The site on this DUF3906 domain-containing protein from Bacillaceae posed a mixed chemical problem. A helix rich in charged side chains lay beside a β-strand, so a binder had to cover nonpolar surface while compensating the polar groups it took out of water.

Target sequence: MKLYHFTVLVDSKEIPVVVAAESDEQAFKRAEIEVEKSFLKFPDIKEVVLLERKKVTNSGTAFVITEKL

Starting nanobody (VHH): QVQLVESGGGLVQAGGSLRLSCAASGFTPSQPIAAWFRRAPGKEREFVAAINLNKRTLYYTDSVKGRFTISRDHAKNTVSLQMNSLRPEDTAVYYCARPKGDDPDKPGFEFAYWGQGTRVTVSA

Backbone model:
């Protein structure tokens, strides 16, 4: 089990997505699916970029995602 | 019979370019993902890029985004990786890979088909 941080590009908008998955392929597919579910119409996803992945540990695993000011 | 054959590896100076190709035969894709991975000396195999052959969605690891471009040549039934602005840290054996296409609902589905790899060496 790993935690994945993606940027998903829809048109010119970048959407951060965090996924827990057993493999890279599962993570990429899940990121795409969850972005598609978040839109009223099926979005045209141009790119999915994997920024970072971490092993899930018993003490907890997370990413800090910072917004632009 | 399923076959993946990489080509296009070689020696190149930093800042240079190479184009890798992956010829695929014997596939009936229920999983339309075609991917490139690489293994550098002393490191684990890592994901580089992938393409969804049906939707045309592109997938990249951050370290190659903007420098590498994955694409499909429909006429030649190949998947290519254009590598620009190469750096010594891109030195690795590059593998193309495809998932097994028998059950897309299975959690933890992994790439099952791998080529033998093509070596890329980037000199300073």
């Amino acid at each position: 089990m790993k935690l994945y941080h993606f940027t998903v590009l829809v048109d010119s908008k970048e959407i951060p997505v965090v996924v827990a998955a057993e493999s890279d392929e599962q993570a990429f597919k899940r990121a795409e699916i969850e972005v598609e579910k978040s839109f009223l119409k099926f979005p045209d996803i141009k790119e999915v970029v994997l920024l970072e992945r971490k092993k899930v540990t018993n003490s907890g695993t997370a990413f800090v995602i910072t917004e632009k000011l | 019979q399923v076959q993946l054959v990489e080509s296009g590896g070689g020696l190149v100076q930093a800042g240079g370019s190479l184009r890798l190709s992956c010829a695929a035969s014997g596939f009936t894709p229920s999983q339309p993902i075609a991917a490139w991975f690489r293994r550098a000396p002393g490191k684990e195999r890592e994901f580089v890029a992938a393409i969804n052959l049906n939707k045309r969605t592109l997938y990249y690891t951050d370290s190659v985004k903007g420098r590498f471009t994955i694409s499909r040549d429909h006429a030649k039934n190949t998947v290519s990786l254009q590598m620009n602005s190469l750096r010594p840290e891109d030195t690795a054996v590059y593998y193309c890979a495809r998932p097994k296409g028998d059950d897309p609902d299975k959690p933890g589905f992994e790439f099952a088909y791998w080529g033998q790899g093509t070596r890329v060496t980037v000199s300073a």

Residues are numbered sequentially along each chain, not by an antibody scheme. All structures and binding outcomes here came from a model, and none was measured.

## Design 1: F109K

F109, in the binder's CDR3, rested against E25 of the target helix. Changing it to lysine was predicted to be harmless. K109 kept no steady target contact, which suggested that the phenylalanine had contributed little. The starting sequence remained the working design.

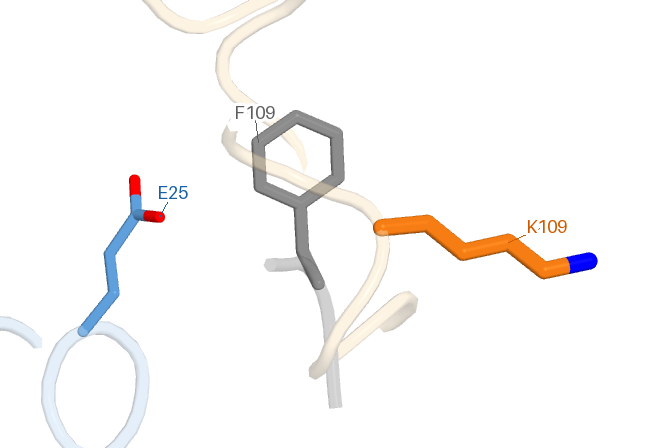
F109K beside target E25, with the old side chain in gray, the new one in orange and the target in blue. The close-ups each come from a single predicted structure, whose polar contacts are dashed; a bond that most other predictions lack is treated as absent in the text.

## Design 2: K55Y

K55 in CDR2 formed a salt bridge with target E36. With tyrosine there, predicted affinity decreased, and the change was dropped. The model could not place this variant reliably, but losing a positive charge beside an acidic helix was a plausible cause.

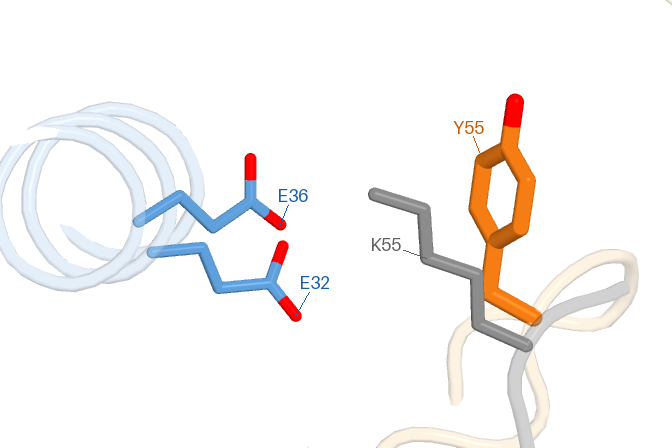
K55Y with target E32 and E36.

## Design 3: F109W

The binder's F109, lying against target E25, was changed to tryptophan. This was predicted to boost binding greatly, and it became the working design. W109 lay against target F28 and K29, while binder F37, F47 and P107 gained contacts with target E25, D24 and Q26, respectively. The larger ring probably reached aromatic and aliphatic surface that phenylalanine had missed, seating the binder more closely along the helix.

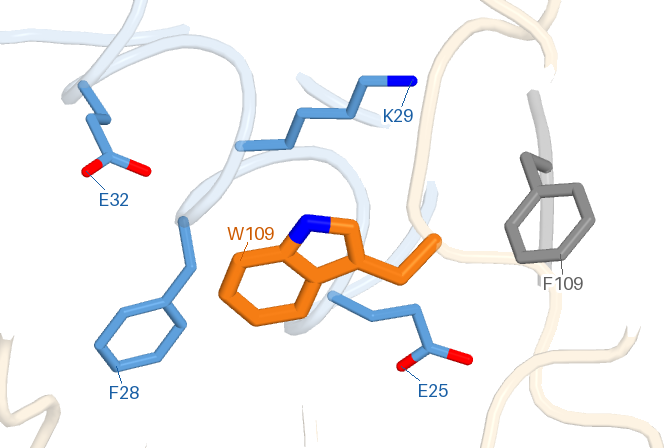
F109W with target E25, F28, K29 and E32, the old binder overlaid on the new pose.

## Design 4: L58P

Proline replaced CDR2 residue L58, whose backbone hydrogen-bonded to the backbone of target K46 and V48. Predicted affinity fell sharply, and leucine stayed. No dependable complex emerged. Proline lacks an amide hydrogen and restricts the backbone, so it probably disrupted the pairing of the two strands.

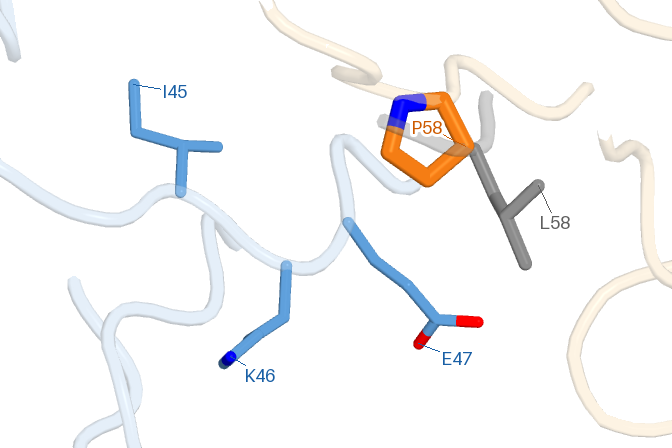
L58P with target I45, K46 and E47.

## Design 5: Y59W

Y59 in CDR2 sat against target F28, E32 and V48 and hydrogen-bonded to E32. Tryptophan was predicted to be very harmful here and was not kept. The binding geometry became uncertain. The bulkier ring may have fitted poorly between helix and strand, and it could not reproduce the tyrosine hydroxyl.

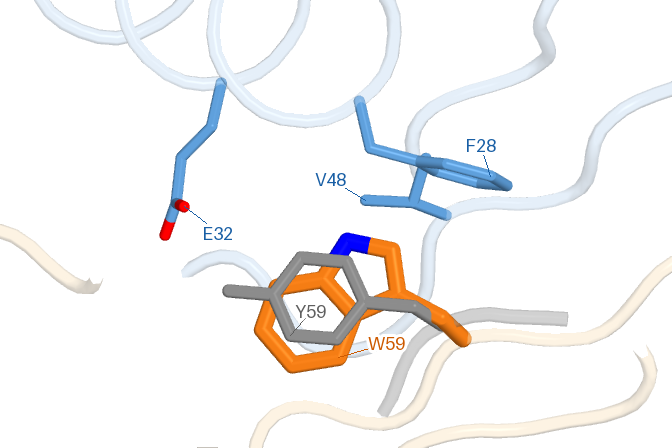
Y59W with target F28, E32 and V48.

## Design 6: Y59I

The same tyrosine, spanning target F28, E32 and V48, was changed to isoleucine. The change was predicted to diminish binding greatly, so Y59 stayed. The model found no trustworthy arrangement. Nonpolar character alone seemed insufficient without tyrosine's flat ring and its hydrogen bond to E32.

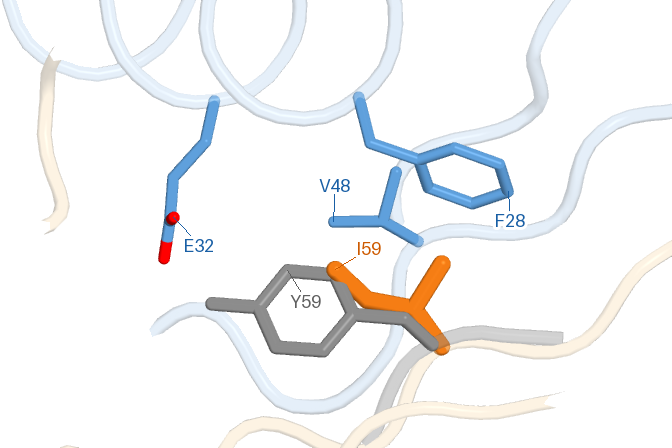
Y59I overlaid on the earlier design's pose, with target F28, E32 and V48.

## Design 7: P99I

P99 in CDR3, which had no lasting contact with the target, became isoleucine. Predicted affinity increased, and the change joined F109W in the working design. I99 made no steady contact either, so the contacts did not explain the gain. An indirect effect on the loop's shape was possible.

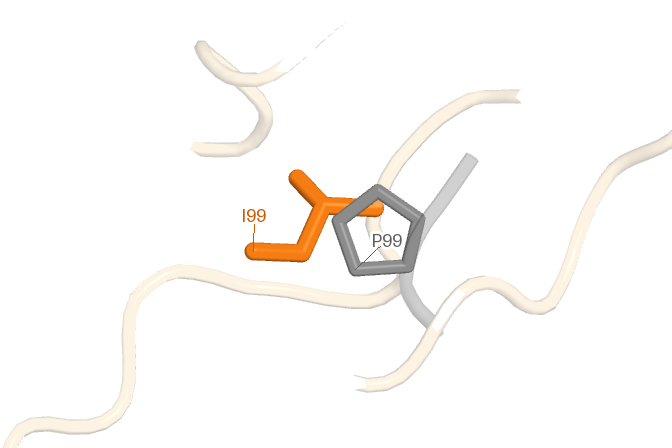
P99I, with no target residue near enough to draw.

## Design 8: T57I

T57 in CDR2 touched target I45 and hydrogen-bonded to its backbone. Isoleucine was predicted to be harmless, and the working design kept threonine. I57 lost the hydrogen bond but lay against both I45 and E32 of the target. Its β-branched shape, shared with threonine, may have preserved the local fit.

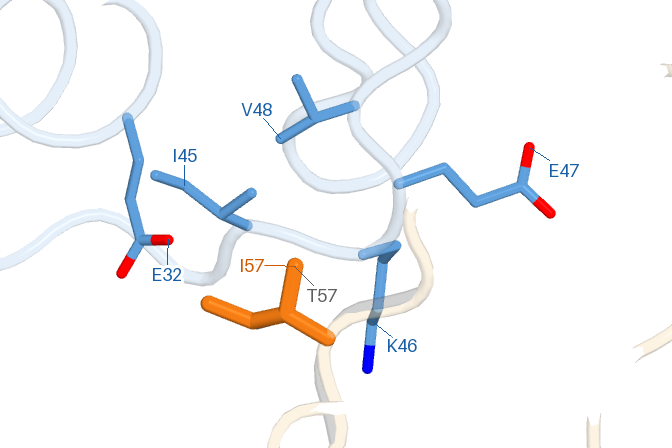
T57I with target E32 and I45 through V48.

## Design 9: D103W

Tryptophan replaced D103, a CDR3 residue whose backbone hydrogen-bonded to target K29. Predicted affinity was essentially unchanged, and aspartate was retained. W103 made the same bond, probably because a main-chain interaction depended little on the attached side chain.

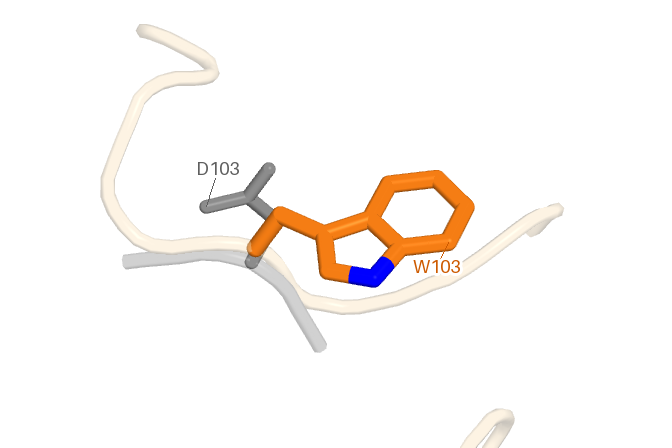
D103W, with no target residue within drawing range.

## Design 10: R56K

R56 in CDR2 only grazed target K46. Exchanging it for lysine left predicted binding about the same, and the change was not adopted. K56 made similarly marginal contact, as might be expected when one long, positive side chain replaced another.

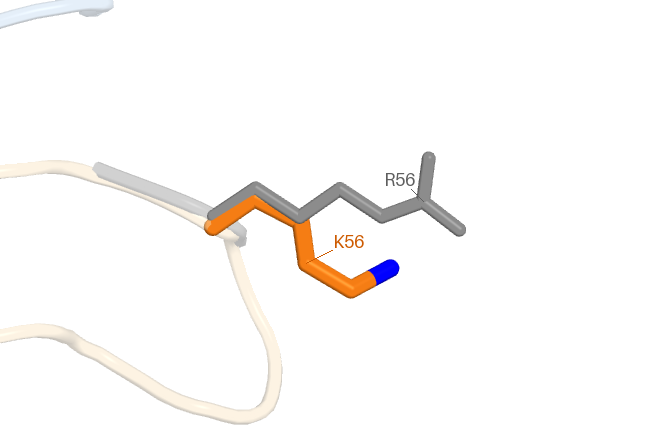
R56K, with no target residue close enough to show.

## Design 11: G108S

G108 in CDR3, lightly brushing target E25, Q26 and K29, was changed to serine. The predicted effect was neutral, and glycine stayed. Binder S108 and W109 gained backbone hydrogen bonds to target K29 and Q26, respectively. Meanwhile, binder D103 and K106 lost theirs to K29, and P107 came away from Q26. The loop appeared to trade one set of contacts for another of similar worth.

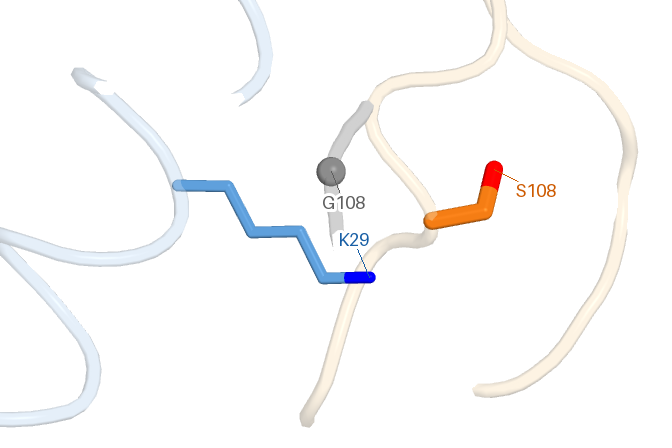
G108S with target K29, the old binder overlaid on the new pose.

## Design 12: T57N

Asparagine replaced binder T57, which contacted target I45 and bonded to its backbone. Predicted affinity decreased steeply, and the change was discarded. N57 still touched I45, but its hydrogen bond went to target E32. Since isoleucine had given up the I45 bond without penalty, the loss of β-branching, which favors an extended backbone, was the likelier cause.

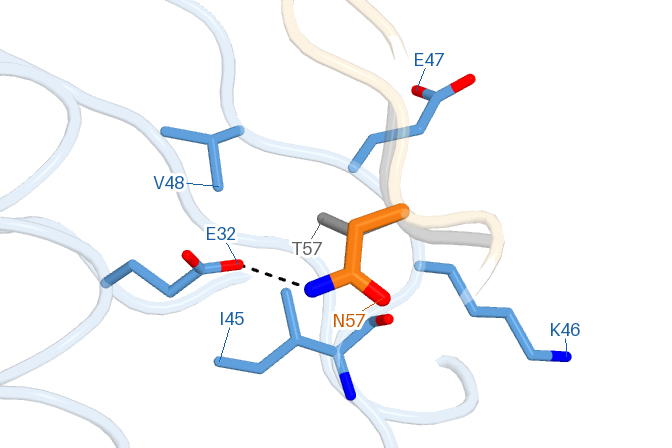
T57N with target E32 and I45 through V48.

## Design 13: F111Y

F111 in CDR3 leaned on target E25. Adding a hydroxyl to make tyrosine was predicted to be harmful, so phenylalanine remained. Y111 still met E25, and binder D102 gained a salt bridge with target K29, but binder F37 lost its contact with E25. The hydroxyl may have disturbed the packing there by more than the salt bridge repaid.

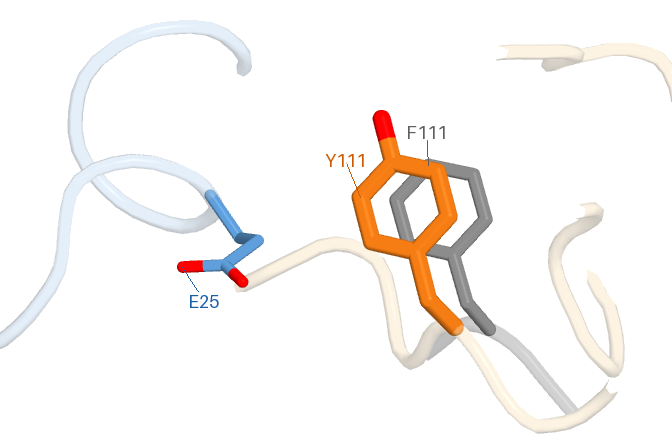
F111Y beside target E25.

## Design 14: Y59V

Valine took the place of binder Y59, which contacted target F28, E32 and V48. A large loss of binding was predicted, and tyrosine was kept. The model settled on no reliable placement. Valine was probably too short to span helix and strand, and its side chain could not hydrogen-bond to E32.

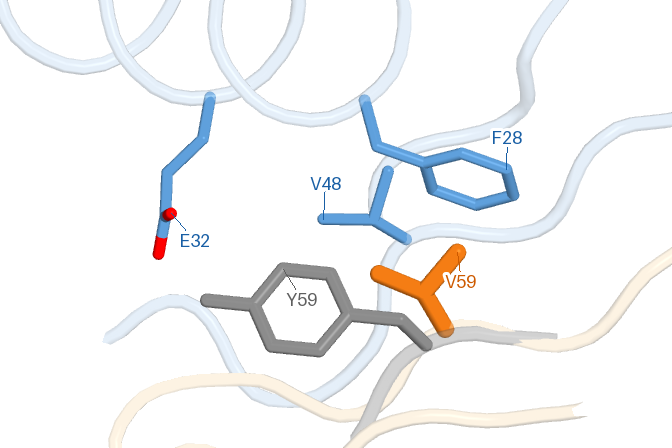
Y59V overlaid on the earlier design's pose, with target F28, E32 and V48.

## Design 15: T57M

Binder T57, hydrogen-bonded to the backbone of target I45, was changed to methionine. This was predicted to be very harmful and was set aside. M57 touched target E32 and I45, just as the tolerated isoleucine had, so those contacts did not explain the difference. Like asparagine, however, methionine lacks a β-branch, which supported the idea that shape near the backbone mattered.

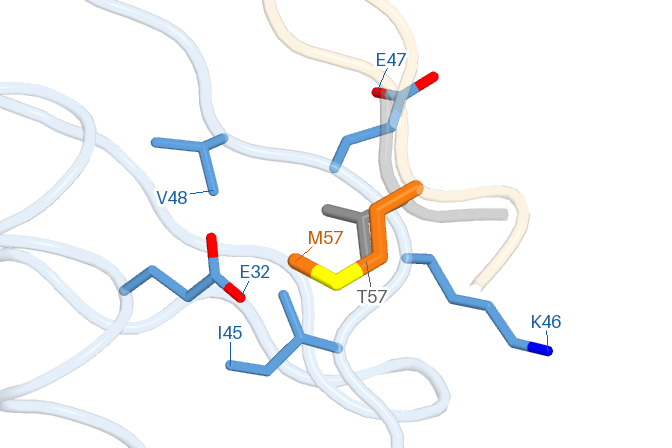
T57M with target E32 and I45 through V48.

## Design 16: R56G

Binder R56, in only glancing contact with target K46, was reduced to glycine. The change was predicted to be helpful and entered the working design. G56 still scarcely met K46, while binder D62 gained packing against target L50. Glycine may have let CDR2 settle more easily against the target strand, or relieved a repulsion from K46 that arginine and lysine would share.

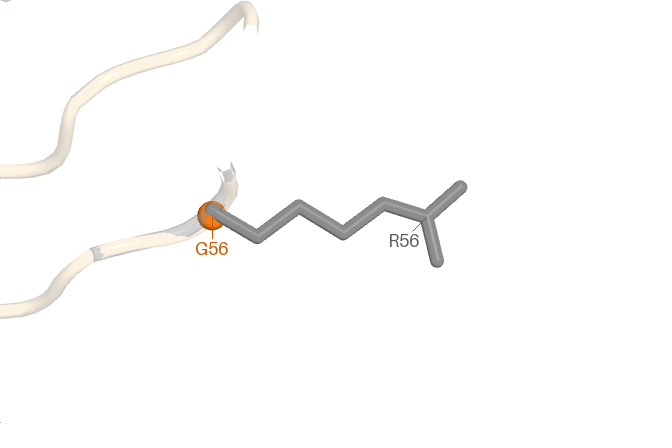
R56G, with no target residue near enough to draw.

## The final design and what the target favored

The best design combined F109W, P99I and R56G, and its predicted binding was far better than that of the start, with a confidently modelled interface.

Final sequence: QVQLVESGGGLVQAGGSLRLSCAASGFTPSQPIAAWFRRAPGKEREFVAAINLNKGTLYYTDSVKGRFTISRDHAKNTVSLQMNSLRPEDTAVYYCARIKGDDPDKPGWEFAYWGQGTRVTVSA

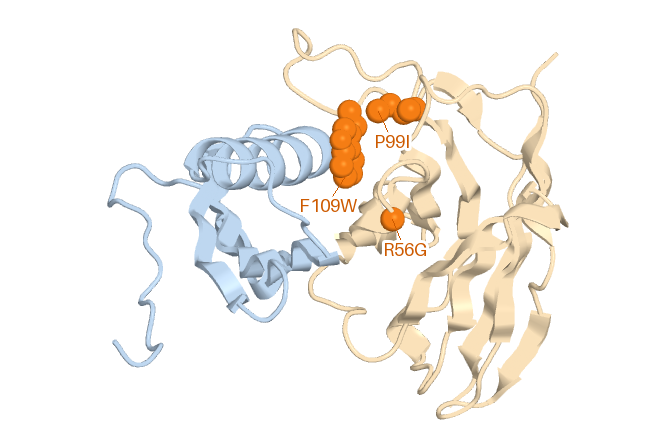
The final complex, with the target in pale blue, the binder in pale orange and the side chains that differ from the start as orange spheres.

Along the target strand, the predictions favored backbone pairing of binder L58, Y60 and D62 with target K46, V48 and L50. Beside that pairing, they favored tyrosine at binder position 59, a β-branched residue at 57, and lysine at 55 facing target E32 and E36. Binder D62 and K65 formed salt bridges with target R53 and E47, although neither was varied.

On the helix, the predictions preferred tryptophan at binder position 109 against target F28 and K29, and phenylalanine at 111 against E25, with framework F37 and F47 also in contact. Isoleucine at 99 and glycine at 56 were favored despite little or no direct contact, while 103 and 108 tolerated the changes tried. The predictions argued against proline at 58, tyrosine at 55 or 111, asparagine or methionine at 57, and either a larger ring or a short aliphatic side chain at 59.